Client: The target is a LysM peptidoglycan-binding domain-containing protein from a Clostridiales bacterium: MLEKRSAKFHRVEKGQTLADIAAYYSTSVYLLVKENGLKCPIFVGQVLIVPKERGNLYVVKEGDTKTLLCGSAERYEKLNGKSFYIGMRVLLQ

The starting antibody Fv, numbered sequentially along each chain, is: VH: QVQLVESGGGVAQPGRSLRLSCAASGFSFVLSFMHWVRQAPGKGLEWVAGIDPEGNLAYYTDSVKGRFTISRDNSRSTLYLDINSLRAEDTAVYYCARVDILSSDNALDLWGLGTLVTVSS VL: DIQVTQSPSSLSAFVGDRVTITCRASQGIDDDLNWYQQKPGRAPKLLISSASRLQRGVPSRFTASGSGTHFTLTISSLQPEDFATYYCQQGYNDSRLAFGGGTKVDIK

Predicted starting complex, target first:
Amino acid sequence: MLEKRSAKFHRVEKGQTLADIAAYYSTSVYLLVKENGLKCPIFVGQVLIVPKERGNLYVVKEGDTKTLLCGSAERYEKLNGKSFYIGMRVLLQ
Amino acid sequence: QVQLVESGGGVAQPGRSLRLSCAASGFSFVLSFMHWVRQAPGKGLEWVAGIDPEGNLAYYTDSVKGRFTISRDNSRSTLYLDINSLRAEDTAVYYCARVDILSSDNALDLWGLGTLVTVSS
Amino acid sequence: DIQVTQSPSSLSAFVGDRVTITCRASQGIDDDLNWYQQKPGRAPKLLISSASRLQRGVPSRFTASGSGTHFTLTISSLQPEDFATYYCQQGYNDSRLAFGGGTKVDIK
């Protein structure tokens, strides 16, 4: 059975967070917010553009660096923004 | 108007507990990594605790682990710090501050005015 | 843990002098170093983010540079209102922030 994870648009459902939606589509919260110009909390029924950048999601562990994960800080930040913390779910290229 | 307002400070005896609150307005609280930073009288800034935007992951400086609990209520745009087993060295002005997770800056760009906690025996 | 060490701990200078404050990180943090100004009785104010990005409303006499482990903040012509304590802060690891010890700048 095919999943709808390749969809270009997502309609927000009750109880969904940005992190839930980003995880479902294998993308980052950073790109999801950036692509949609979000400045306010999401609401039920809102239609979001799902970013084209999708791939492996990884949870940051002790000792990781942006460079170790993505080859450079620039490559990491293009996908995930400047935020970096242990336990963060990040998009790898 | 974008602001952070702390409350809940006061005088307490060692071993007692306090709850500090930080009310946020004028920005998307759910897009902010929130922190508590304290400053003892005449001393420098000391990072105390941080919490991710969803409130799922909390981080603490070593000296407060097991005694302090950071939490947030995103529906009320409020950050909390529960301070238990107060010690004299916890005497400080406590600031809340934010990092906007979408900012290219990744810096504490908004601070409250602080609330004073005094622990006296 | 990423530690940041700030020097000097204090300095005195005349109005118009150029002053430089140094911050060193215990490991590479790319450009994720921030500078704050704090005047007595006030909350800190962000001056510079990402090693060199001047914040809105901050006078152009403030400049900063650096990457990796070595960072500087320079005030090109010290003014009376620059009497304050300055802090650097690593912003690389949001799980554990670290401030430098501060530099108190006094006007002679």

Consultant: Every structure and binding outcome here is a computed prediction, not a laboratory measurement.

Client: What does light D94Q, in CDR-L3, do?

Consultant: Predicted affinity rises, and this becomes the baseline. Like the aspartate, glutamine lies against target Y85 and makes a backbone-to-backbone hydrogen bond with target F84. A further bond to that backbone goes, while heavy N106 gains one to the backbone of target K82. A neutral side chain may suit these aromatic neighbours better.

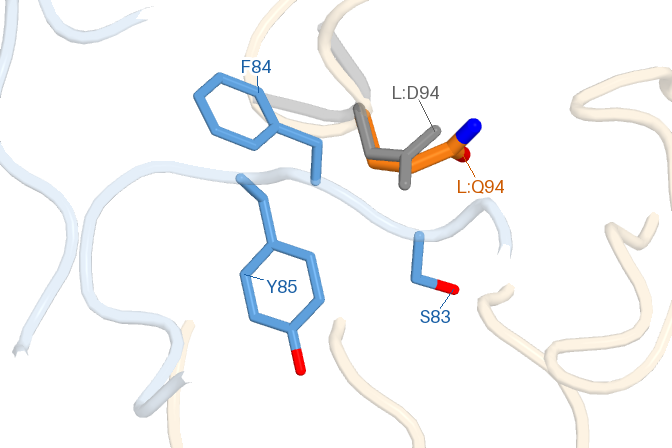
Light D94Q beside target S83, F84 and Y85, with the old side chain gray, the new one orange and target residues blue. Throughout, dashed lines are the polar contacts of just the one model drawn; the text follows the consensus of the predictions, so the two can differ.

Client: How about heavy L102F, in CDR-H3?

Consultant: Predicted affinity falls sharply, so leucine stays. It rests against Y30 and V33 on a target helix. With phenylalanine there is no reliable placement from which to read contacts, so crowding by the larger ring is only a guess.

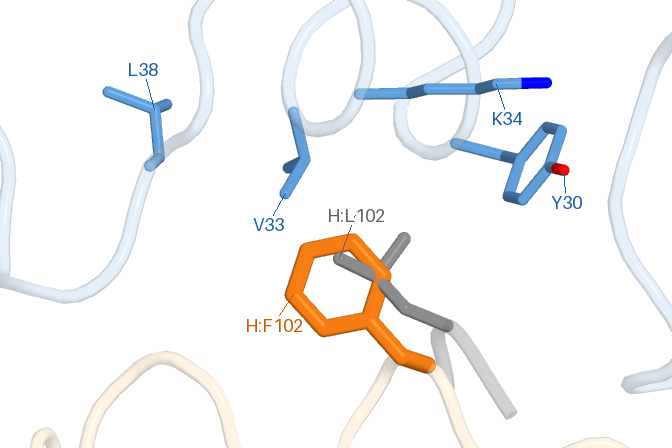
Heavy L102F with target Y30, V33, K34 and L38.

Client: And light S95V?

Consultant: It brings a steep fall in predicted affinity and is dropped. Serine fits against target Y85 and I86 and hydrogen-bonds to the I86 backbone. The valine variant's structure is too uncertain to interpret, but losing the hydroxyl and adding a branch could both hurt.

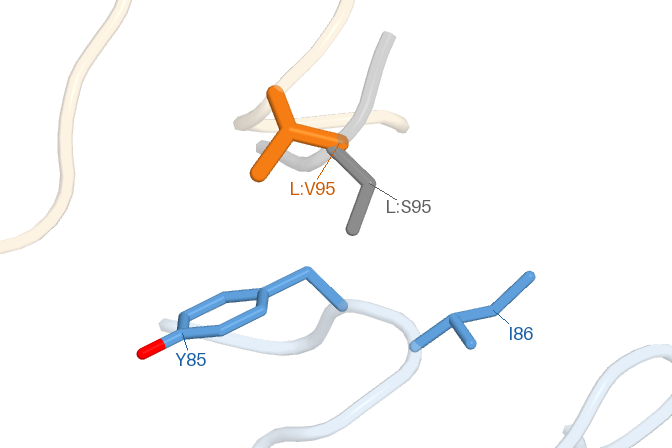
Light S95V with target Y85 and I86.

Client: What happens with heavy S104D, in CDR-H3?

Consultant: Predicted affinity rises, and the edit joins the baseline. Serine only grazes target K82; aspartate grazes both K82 and Y30. Attraction to the lysine may help, though the contacts don't clearly explain the gain: heavy N106 loses its bond to the target K82 backbone, and light D31 comes near the similarly charged target E77.

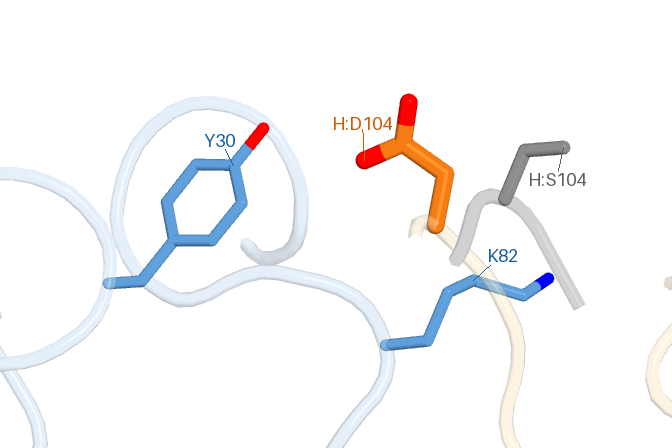
Heavy S104D with target Y30 and K82.

Client: What about heavy S28I, in CDR-H1?

Consultant: Here predicted affinity falls, and the baseline stands. Serine skims the target loop at K39, C40 and P41, whereas isoleucine presses against K39 and C40. However, heavy V30 loses contact with target P41, and light D30 with target A73. Those losses may outweigh the local gain.

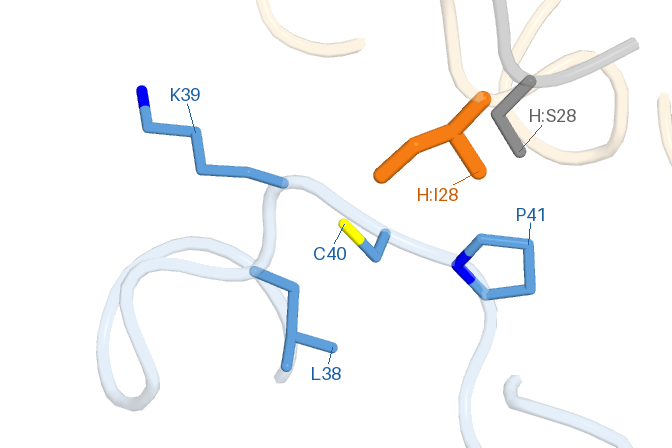
Heavy S28I with target L38, K39, C40 and P41.

Client: How does heavy N56G/L57N, in CDR-H2, fare?

Consultant: Predicted affinity falls a long way, so neither edit is kept. Heavy 56 has no lasting target contact in either form. Heavy L57 leans on target Y85 and G87, while asparagine merely brushes I86 and G87. Lost hydrophobic packing is plausible, but glycine could also loosen the loop, and this trial cannot separate them.

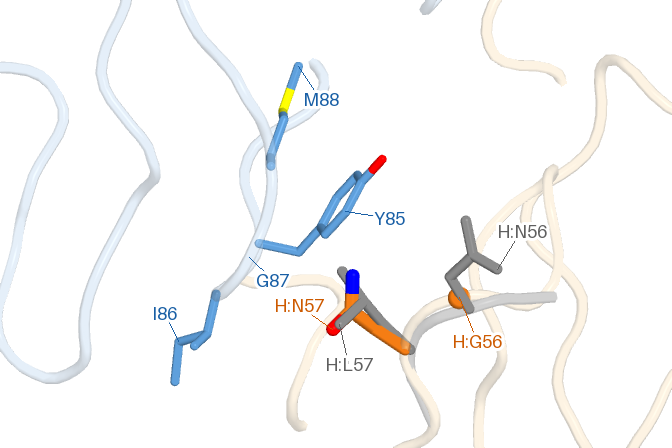
Heavy N56G/L57N with target Y85, I86, G87 and M88.

Client: And light Y92L, in CDR-L3?

Consultant: Predicted affinity falls, and tyrosine stays. It spreads across target T65, K66 and F84 and hydrogen-bonds to the K66 backbone. Leucine retains only the packing against K66, probably because it lacks the ring's reach and has no hydroxyl.

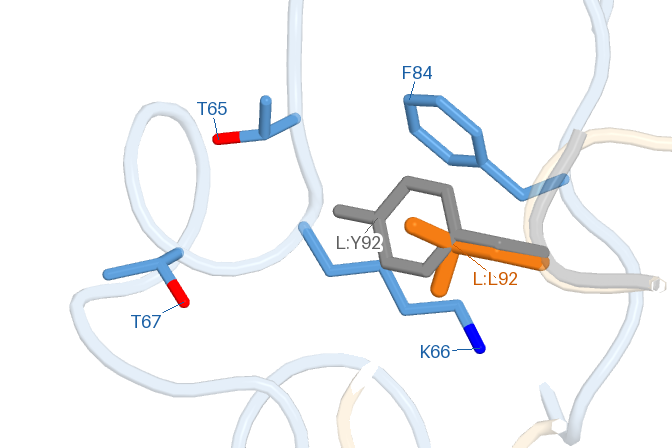
Light Y92L with target T65, K66, T67 and F84.

Client: What does heavy L57S give?

Consultant: A fall in predicted affinity, leaving the baseline as it is. Serine gives up leucine's contacts with target Y85 and G87 and finds no stable replacement. Heavy N106 regains its bond to the target K82 backbone, but that is not enough. As with asparagine, a polar side chain seems a poor substitute here.

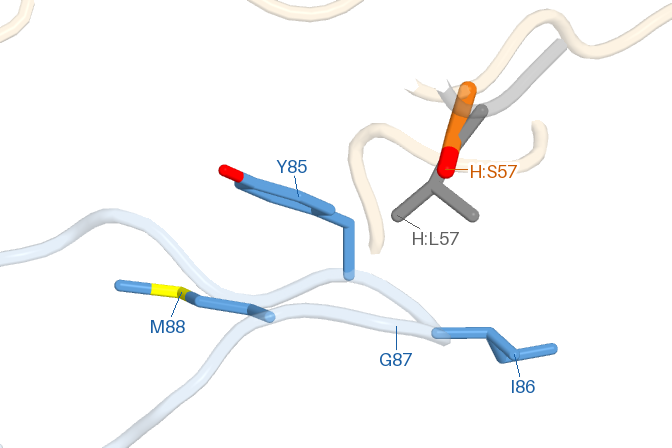
Heavy L57S with target Y85, I86, G87 and M88.

Client: How about heavy S28D?

Consultant: Predicted affinity falls, so serine remains. Its glancing contact with target K39, C40 and P41 becomes firmer contact with C40 alone, which doesn't explain the loss. Since hydrophobic and acidic replacements both do worse, small size may be what counts.

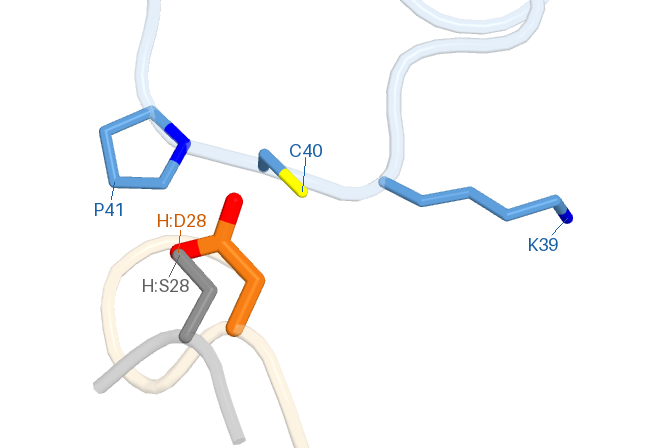
Heavy S28D with target K39, C40 and P41.

Client: What comes of light D32E, in CDR-L1?

Consultant: With glutamate, predicted affinity falls, and the edit is discarded. Both acids form salt bridges with target K66 and K82 and sit near target E77. Light D30 loses contact with target A73, although light D31 moves clear of E77 and heavy S28 meets target K39. The extra methylene may shift the fit, but the contacts are inconclusive.

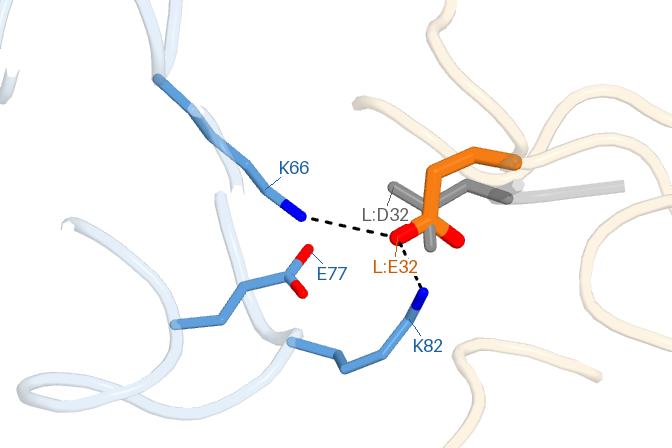
Light D32E with target K66, E77 and K82.

Client: And heavy D52E/L102S, in CDR-H2 and CDR-H3?

Consultant: Predicted affinity rises, and both enter the baseline. Heavy E52 lies against target Y85, as aspartate does. At heavy 102, packing against target V33 gives way to faint contact with V33 and L38. Heavy D104 gains a hydrogen bond to target Y30 and heavy S28 settles against target C40, while heavy L57 leaves Y85. The smaller serine may let CDR-H3 reposition, consistent with phenylalanine's poor showing, but neither edit can be credited alone.

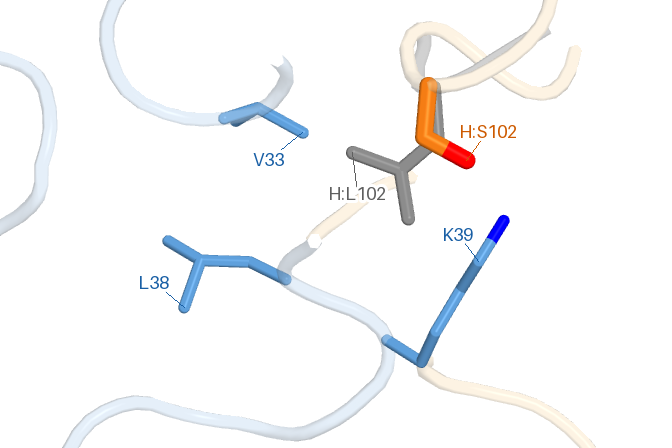
Heavy L102S with target V33, L38 and K39.

Client: What about heavy F33I/light D32W?

Consultant: The pair makes predicted affinity fall heavily and is set aside. Heavy 33 contacts target Y85 either way. Tryptophan at light 32 rests against target K66 but forfeits the salt bridges to K66 and K82. Heavy L31 and P53 gain contact with target V33 and Y85 respectively, while heavy Y59 loses Y85 and light D30 loses target A73. The missing charge is a likely cause, though it is not isolated.

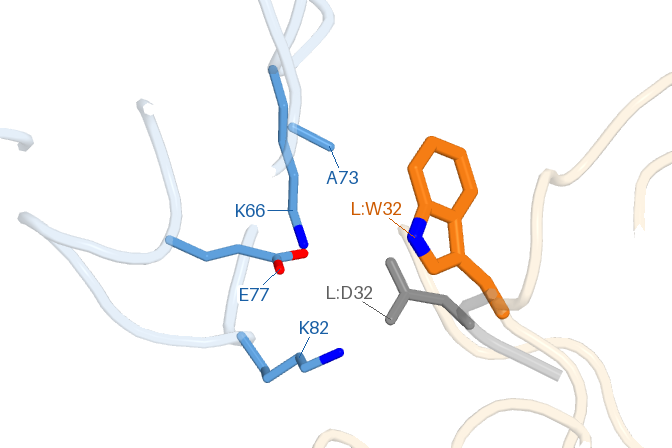
Light D32W with target K66, A73, E77 and K82.

Client: How does heavy L57P turn out?

Consultant: Predicted affinity falls steeply; leucine is retained. Its contact with target G87 is replaced by a marginal one with I86. Heavy Y59 also stops packing against target Y85, and light S95 against I86. Proline's constrained backbone may distort CDR-H2 and unsettle the surrounding interface.

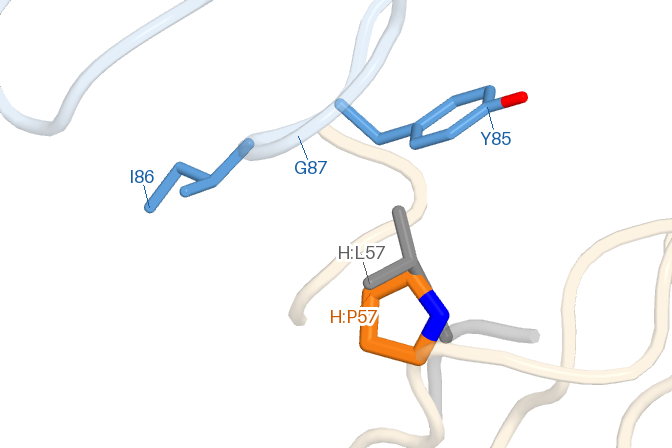
Heavy L57P with target Y85, I86 and G87.

Client: What happens with heavy L31R, in CDR-H1?

Consultant: Predicted affinity falls, so the baseline holds. Leucine sits against target K39. Arginine reaches target V33, L38 and K39 and hydrogen-bonds to the backbones of L38, K39 and C40. Yet heavy S28 loses C40, and heavy Y59 loses target Y85. Those losses, plus the cost of stripping water from arginine, may exceed the gains.

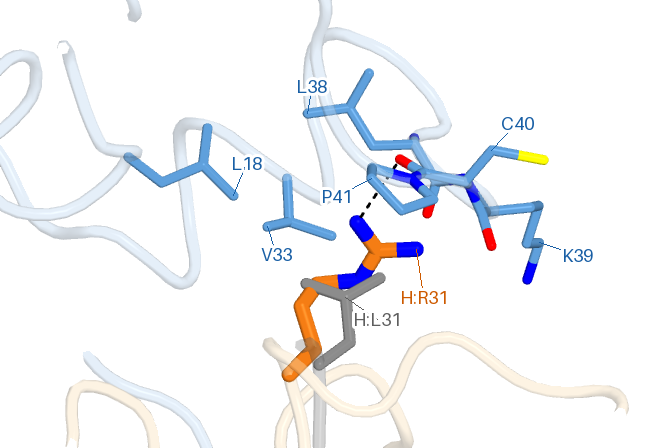
Heavy L31R with target L18, V33, L38, K39, C40 and P41.

Client: And heavy S103G, in CDR-H3?

Consultant: Predicted affinity is essentially level, and serine stays. Either residue scarcely reaches target Y30, so this side chain appears to contribute little.

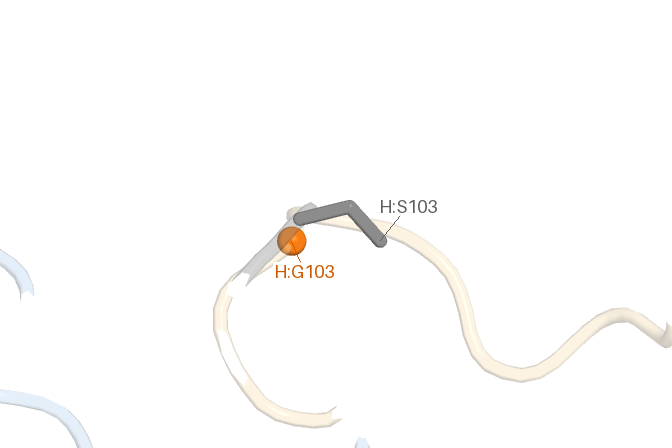
Heavy S103G, with no target residue close enough to be drawn.

Client: Which design is best overall?

Consultant: The one carrying light D94Q and heavy D52E/L102S/S104D. Its predicted affinity is far above the start's, and its interface is modelled with confidence. Its sequence is: VH: QVQLVESGGGVAQPGRSLRLSCAASGFSFVLSFMHWVRQAPGKGLEWVAGIEPEGNLAYYTDSVKGRFTISRDNSRSTLYLDINSLRAEDTAVYYCARVDISSDDNALDLWGLGTLVTVSS VL: DIQVTQSPSSLSAFVGDRVTITCRASQGIDDDLNWYQQKPGRAPKLLISSASRLQRGVPSRFTASGSGTHFTLTISSLQPEDFATYYCQQGYNQSRLAFGGGTKVDIK

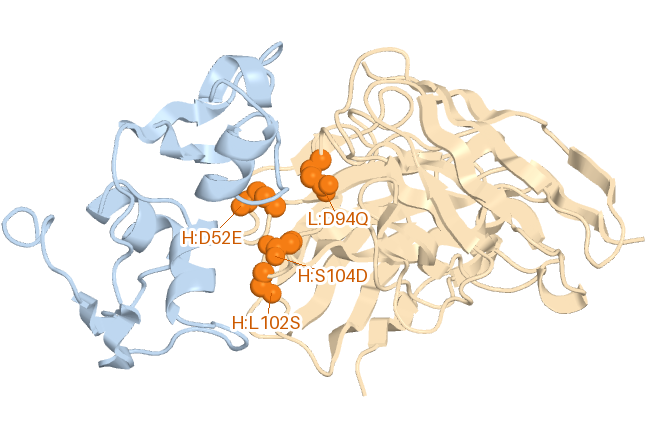
The whole final complex, with the target pale blue, the binder pale orange and side chains that differ from the start as orange spheres.

Client: What does this target want from a binder?

Consultant: The predictions favor surrounding the target loop from F84 to G87. Heavy F33, E52 and Y59 and light Q94 enclose Y85, with hydrophobic heavy L57 against G87. Light Q94, light S95 and heavy Y59 hydrogen-bond to that loop's backbone, with a neutral residue preferred at light 94 and a small hydroxyl-bearing one at light 95.

They also favor acids facing target K66 and K82, particularly the short aspartate at light 32, and a tyrosine at light 92 spanning target T65, K66 and F84. Heavy E54 bonds to target T17 and heavy D104 to target Y30. Small serine suits heavy 28 and, at least alongside heavy E52, heavy 102.

They disfavor phenylalanine at heavy 102, valine at light 95, and small polar residues or proline at heavy 57. Avoid, too, enlarging heavy 28 or 31 just to add contacts: a closer local fit can cost contacts elsewhere and lower predicted affinity.